# Mutating a nanobody against Archaeoglobus UPF0235 protein H0Z19_03330

Target sequence: MSKIEDAIKEVKDGVLISLHVSPGSKDVSFGYDEWRKAIEVKLKSPAKEGKANRELLNIFKEIFGEAEIVSGEKSRSKVLKVKGDKDSVVERLRELIG

Starting nanobody, numbered sequentially along the chain: QVQLVETGGGLVQAGGSLRLSCAASGRTSSIKSMAWFRQAPGTEREFVALILRVGLTQYADSVKGRFVISRDNDKNMAYLQMNSLKSEDTAIYYCGASRSNVLSDSNDLDRYDYWGQGTQVTVSS

Here is the predicted structure of the unmutated complex.
């Protein structure tokens, strides 16, 4: 099974995704951080209040329809909640990360 | 491995619309992103639009609001809907495909593993 599942937890009305966010990158890119058991997300926006979070949410809303930060708003280690079931979210994340 | 074939080019009046298609064949499961580039005479190939398998997109500033990239993963197709065409949109349009999932609007052609032969778009005034 994919290591990506270790970053995912199914909950009552969605799926939680553990992320580690790196702001201020040249390009947006995605990976898996095995040490943190989290989806690595590099963002273009700086680590200034609100900008990186807005970029992150816009990306994940485009993928999953709805997304919200449920923890770590001021931290690089974040948890997002998205719509879907665990299997569908894992499949989309595998396509994204590769 | 992967072959890309562009269709839909042609002559169109300024202000008009055109839809380009790119059909991918071969080992298409390895493709993570598909993109459109264009090249006018005397210039270098420049980025137009990019789409990932999951549907994330990126556009060059010069085409934002006028062009829409889309894809059909089941048919291994990418499309470029070009609206409000201008004479400066005249170019050969190339479909590119990459095994990577990086969203970039750069003209770094080395990011793309496969290229089509191109389709001419001519916008008359």
């Amino acid at each position: 099974m994919s290591k990506i599942e270790d970053a995912i937890k199914e909950v009552k009305d969605g799926v939680l995704i553990s992320l580690h966010v790196s702001p201020g990158s040249k390009d947006v890119s995605f990976g898996y951080d095995e040490w943190r058991k989290a989806i690595e997300v590099k963002l273009k926006s700086p680590a200034k209040e609100g900008k990186a979070n807005r970029e992150l949410l816009n990306i994940f809303k485009e993928i999953f329809g709805e997304a919200e930060i449920v923890s770590g708003e001021k931290s690089r280690s974040k948890v997002l909640k998205v719509k879907g079931d665990k299997d569908s979210v894992v499949e989309r994340l595998r396509e994204l990360i590769g | 491995q992967v072959q890309l074939v562009e269709t839909g080019g042609g002559l169109v009046q300024a202000g008009g619309s055109l839809r380009l298609s790119c059909a991918a064949s071969g080992r298409t499961s390895s493709i993570k992103s598909m993109a459109w580039f264009r090249q006018a005479p005397g210039t270098e190939r420049e980025f137009v639009a990019l789409i990932l398998r999951v549907g994330l997109t990126q556009y060059a500033d010069s085409v934002k609001g006028r062009f829409v990239i889309s894809r059909d993963n089941d048919k291994n197709m990418a499309y470029l809907q070009m609206n409000s065409l201008k004479s400066e949109d005249t170019a050969i349009y190339y479909c590119g495909a990459s095994r990577s999932n990086v969203l970039s609007d750069s003209n770094d052609l080395d990011r793309y593993d496969y290229w089509g032969q191109g389709t001419q778009v001519t916008v008359s005034s």

All structures here, and the effect of every mutation on binding, are computed rather than measured.

## Design 1: Leu56Tyr

It seems from the prediction that Leu56Tyr, in the binder's CDR2, is favorable to binding. Leucine lies against target Phe30, Ile59, Glu62 and Ile63. The larger tyrosine keeps the isoleucines, drops the others and reaches target Val28, while binder Leu103 takes up Phe30. This nonpolar contact may outweigh losses elsewhere, including hydrogen bonds to target Asp27 and Val28. The design becomes the running best.

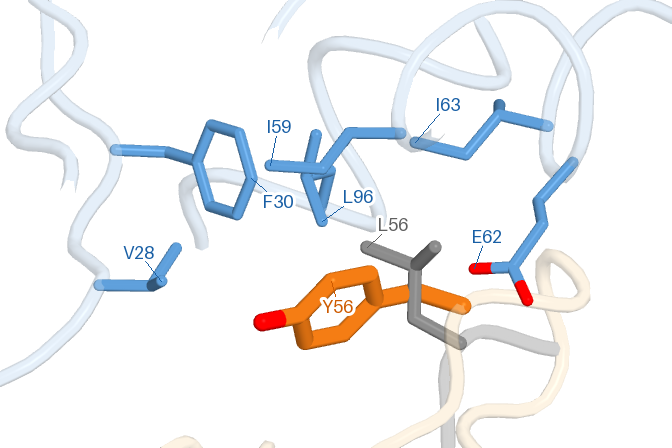
Leu56Tyr, with the old side chain gray, the new one orange, and target residues including Val28, Ile59 and Ile63 blue. Here and below, any dashes link polar atoms that lie close in one sampled model; the text goes by what most predictions agree on, which may be fewer bonds.

## Design 2: Leu52Asn and Tyr56Pro

With Leu52Asn and Tyr56Pro together in CDR2, predicted affinity increases. Position 52 only grazes target Leu96 before and after, and proline keeps just Ile63 of tyrosine's partners. Elsewhere, binder Asn101 and Leu103 settle against Leu96 and Ser104 regains its hydrogen bond to target Asp27, though Val54 loses one to target Arg92. Proline may usefully stiffen the loop, but neither mutation can be credited alone. Both are carried forward.

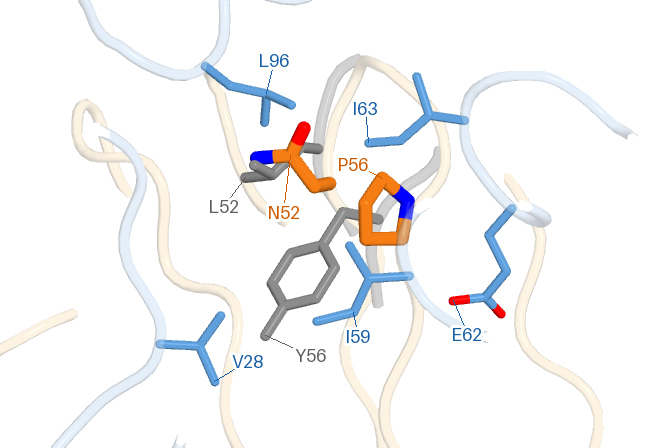
Leu52Asn and Tyr56Pro near target Val28, Ile59, Ile63 and Leu96.

## Design 3: Pro56Arg

The Pro56Arg variant is one to drop, as it is predicted to bind far worse. Proline rests on target Ile63, whereas with arginine the binder cannot be reliably placed. A long, charged side chain probably suits this hydrophobic patch poorly.

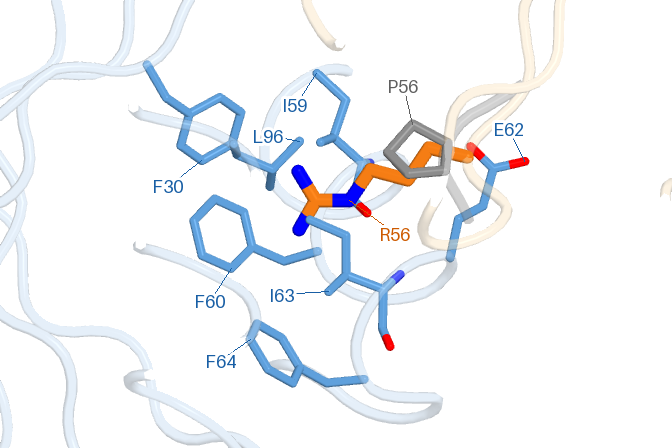
Pro56Arg laid onto the earlier pose, near target Phe30, Ile59 and Ile63.

## Design 4: Ser33Asn

The Ser33Asn variant's modelled engagement with the target intensifies. Neither side chain makes lasting target contact at this CDR1 position, so the effect is presumably indirect. Binder Pro56 now reaches target Ile59, Gln58 hydrogen-bonds to target Lys44, and Val102 meets target Asp27. In exchange, binder Leu103 leaves Leu96 and Ser104 leaves Val28. Asn33 joins the running best.

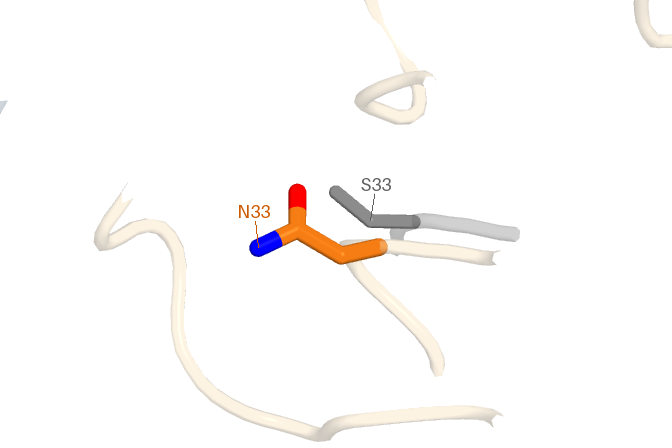
Ser33Asn, with no target residue close enough to draw.

## Design 5: Leu103Thr

Leu103Thr appears to impair predicted binding severely. This CDR3 leucine forms a backbone-to-backbone hydrogen bond with target Val28 and lies against Val28 and Phe30. With threonine, no dependable complex emerges. Its shorter, more polar side chain likely covers those residues too poorly, so leucine stays.

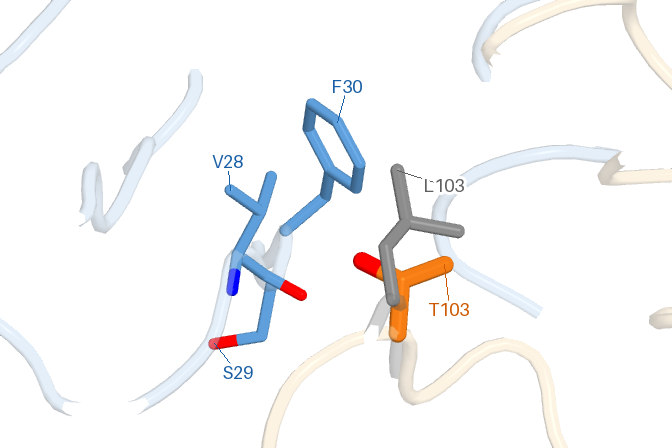
Leu103Thr laid onto the earlier pose, beside target Val28, Ser29 and Phe30.

## Design 6: Pro56Leu

Pro56Leu greatly weakens computed binding and is discarded. Proline contacts target Ile59 and Ile63, while the restored leucine contacts Phe30, Ile59 and Glu62. Binder Thr57 loses its packing against Glu62, and Gln58 its hydrogen bond to target Lys44. Hydrophobicity alone is evidently insufficient here, and proline may help by positioning its neighbors.

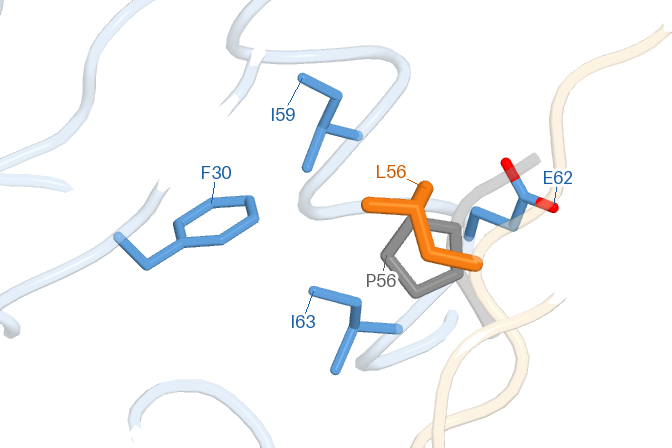
Pro56Leu among target Phe30, Ile59, Glu62 and Ile63.

## Design 7: Asn101Arg

It seems that Asn101Arg, placed in the running best, is inconsequential for predicted binding. This CDR3 asparagine hydrogen-bonds to the backbone of target Glu95 and Leu96, at a helix end, and rests against Leu96. Arginine keeps the Glu95 bond and reaches Gly98, while binder Leu103 loses target Phe30. Either side chain can apparently serve the helix end as a hydrogen-bond donor. Asparagine is retained.

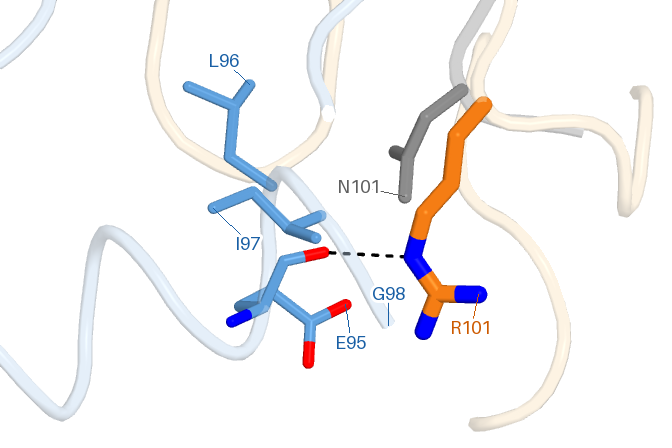
Asn101Arg beside target Glu95, Leu96, Ile97 and Gly98.

## Design 8: Val102Thr

In the event of Val102Thr, predicted affinity will probably stay put. Both CDR3 side chains lean on Asp27 in a target loop, and their similar branched shapes may explain the tolerance. Binder Arg111 also comes near the like-charged target Lys26. The running best keeps valine.

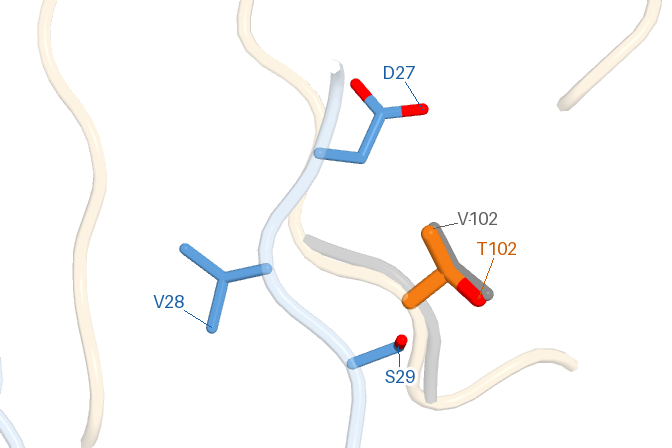
Val102Thr next to target Asp27, Val28 and Ser29.

## Design 9: Arg111Tyr

The Arg111Tyr variant is set aside, being predicted to bind worse. This CDR3 arginine forms a salt bridge with target Asp27. Neutral tyrosine finds no lasting partner, and binder Ser104 also stops packing against Asp27. The missing positive charge is the likely cause.

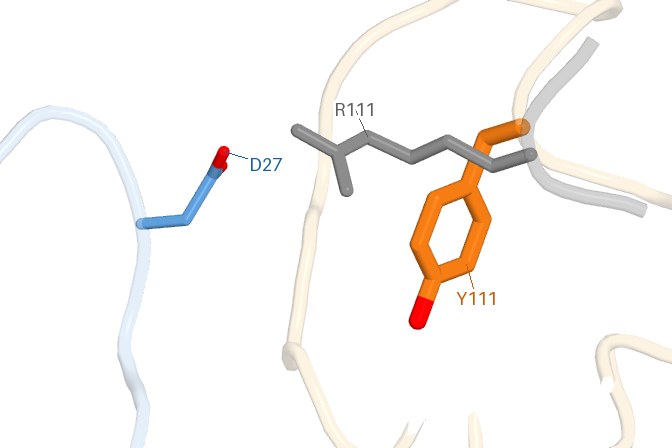
Arg111Tyr with target Asp27.

## Design 10: Gly55Asn and Val102Ile

With Gly55Asn and Val102Ile, modelled engagement with the target fades sharply. In the running best, CDR2's Gly55 brushes target Glu62 and Val102 leans on target Asp27. The variant has no trustworthy binding position. Both mutations add bulk, but this design cannot show which is responsible, and neither is kept.

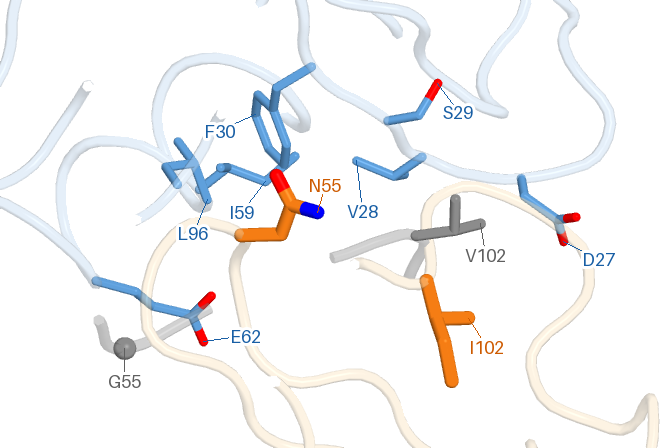
Gly55Asn and Val102Ile laid onto the earlier pose, near target Asp27, Ile59 and Glu62.

## Design 11: Asn101His and Asp105Tyr

Asn101His with Asp105Tyr, both in CDR3, appears to impair predicted binding greatly. Histidine loses the hydrogen bonds to the target's helix end and only skims Ile97 and Gly98. Tyrosine rests against target Val28 and Lys44, removing aspartate's unfavorable closeness to Asp27 but also its salt bridge with Lys44. Binder Gln58 lets go of Lys44 too. Either set of lost polar contacts could explain the decline, and the pair is rejected.

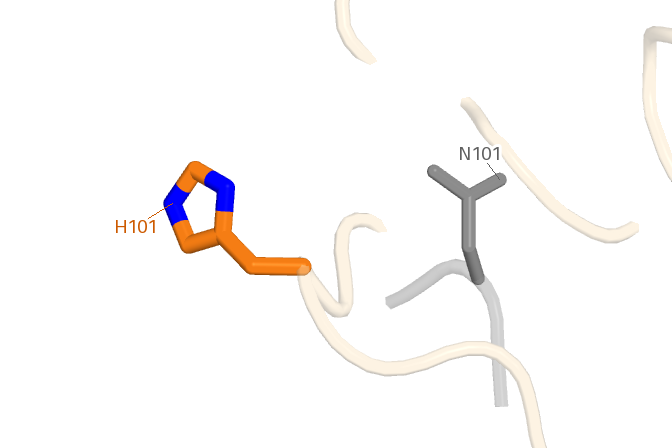
Asn101His, with the old binder laid onto the new pose and no target residue close enough to draw.

## Design 12: Lys32Asn and Val54Ala

Lys32Asn with Val54Ala weakens computed binding drastically, leaving the binder's placement uncertain. CDR1's Lys32 has only a glancing contact with target Glu95, whereas CDR2's Val54 nestles against Arg92, Glu95 and Leu96. Alanine may leave a gap along that helix, though losing a positive charge near Glu95 could also matter. Both original residues stay.

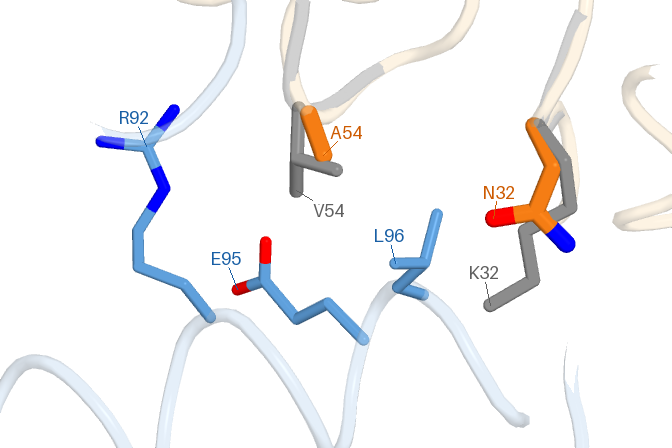
Val54Ala and Lys32Asn laid onto the earlier pose, near target Arg92, Glu95 and Leu96.

## Design 13: Arg111Lys

It seems that Arg111Lys makes little difference to predicted binding. Lysine preserves the salt bridge with target Asp27. Read alongside the tyrosine variant, this suggests that positive charge matters more than arginine's particular shape. The running best is unchanged.

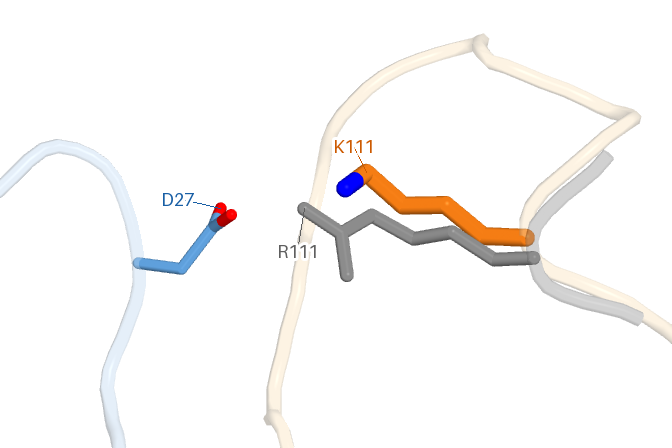
Arg111Lys with target Asp27.

## Design 14: Thr57Ile and Leu103Arg

Given Thr57Ile and Leu103Arg, predicted affinity falls steeply, and no credible complex is found. CDR2's Thr57 hydrogen-bonds to target Glu62, and isoleucine lacks its hydroxyl. Arginine puts a charge where leucine covers target Val28 and Phe30. Either change could be damaging, and neither is carried forward.

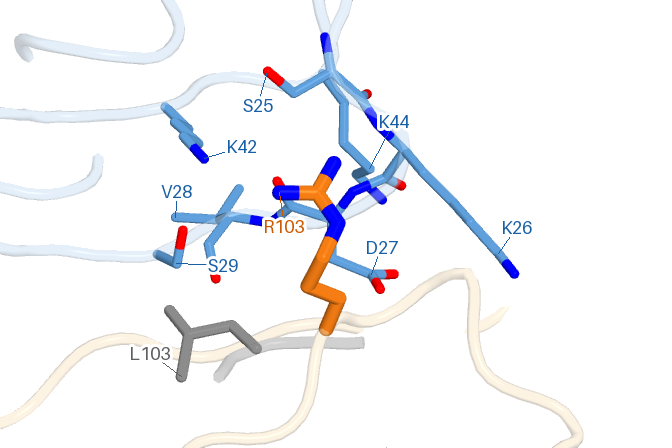
Leu103Arg laid onto the earlier pose, near target Asp27, Val28, Lys42 and Lys44.

## Design 15: Lys32Arg and Ser104Gly

The variant with Lys32Arg and Ser104Gly is dropped, as it is expected to bind worse. Arginine, like lysine, stays at the margin, grazing target Glu95 and now Gly98. In CDR3, glycine gives up serine's hydrogen bond and close fit to target Asp27. Binder Asn101 also shifts its hydrogen bond from target Glu95 to Ile97. The lost hydroxyl is a plausible cause, but it is not tested alone.

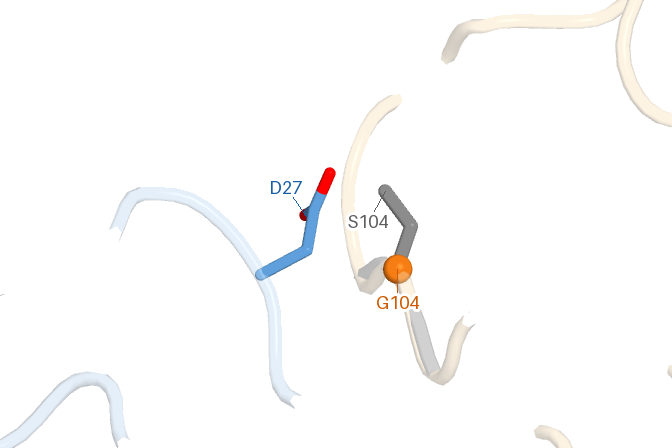
Ser104Gly beside target Asp27.

## Design 16: Gly55Asn

The Gly55Asn variant's predicted engagement with the target fades sharply. Glycine makes little contact beyond brushing target Glu62, yet with asparagine the binder has no reliable placement. The loop may need glycine's backbone freedom or small size. Gly55Asn alone is thus enough to account for Design 10, leaving Val102Ile's effect unknown. Glycine stays.

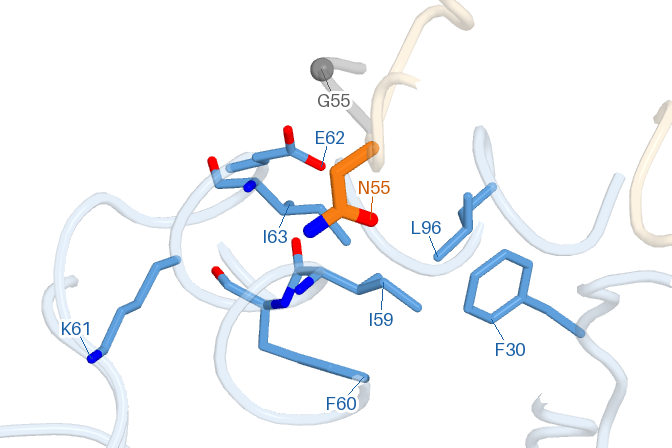
Gly55Asn laid onto the earlier pose, near target Ile59, Glu62 and Ile63.

## What this target wants from a binder

The best overall is Design 4, carrying Ser33Asn, Leu52Asn and Leu56Pro. It has a confidently modelled interface and is predicted to bind far better than the starting nanobody.

Final sequence: QVQLVETGGGLVQAGGSLRLSCAASGRTSSIKNMAWFRQAPGTEREFVALINRVGPTQYADSVKGRFVISRDNDKNMAYLQMNSLKSEDTAIYYCGASRSNVLSDSNDLDRYDYWGQGTQVTVSS

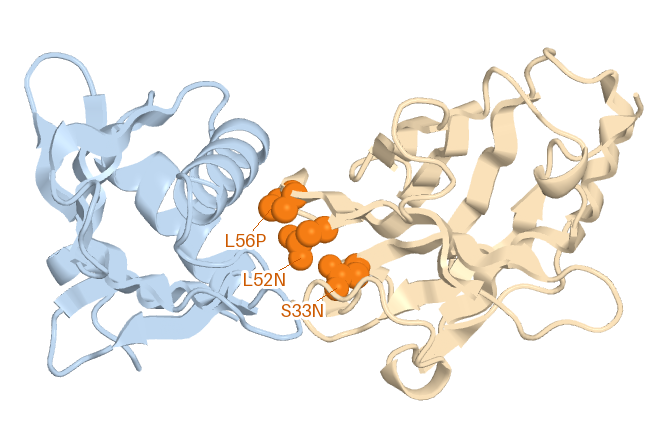
The final complex, with the target pale blue, the binder pale orange, and side chains that differ from the start as orange spheres.

In CDR2, the predictions favor a compact fit against the target's helices: Val54 against Arg92, Glu95 and Leu96, glycine at 55, and proline at 56 against Ile59 and Ile63. Polar Thr57 and Gln58 hydrogen-bond to target Glu62 and Lys44, respectively. In CDR1, asparagine at 33 is preferred to serine despite having no steady target contact.

In CDR3, they favor hydrophobic Leu103 over target Val28 and Phe30, and asparagine or arginine at 101 to hydrogen-bond to the helix end. Target Asp27 is well served by valine or threonine at 102, serine at 104 and a positive charge at 111, while binder Asp105 pairs with target Lys44.

The predictions argue against asparagine at 55, arginine or leucine at 56, threonine at 103 and tyrosine at 111. Changes that strip away the contacts of binder Val54, Thr57, Ser104 or Asp105 also look risky, although that evidence comes only from paired mutations.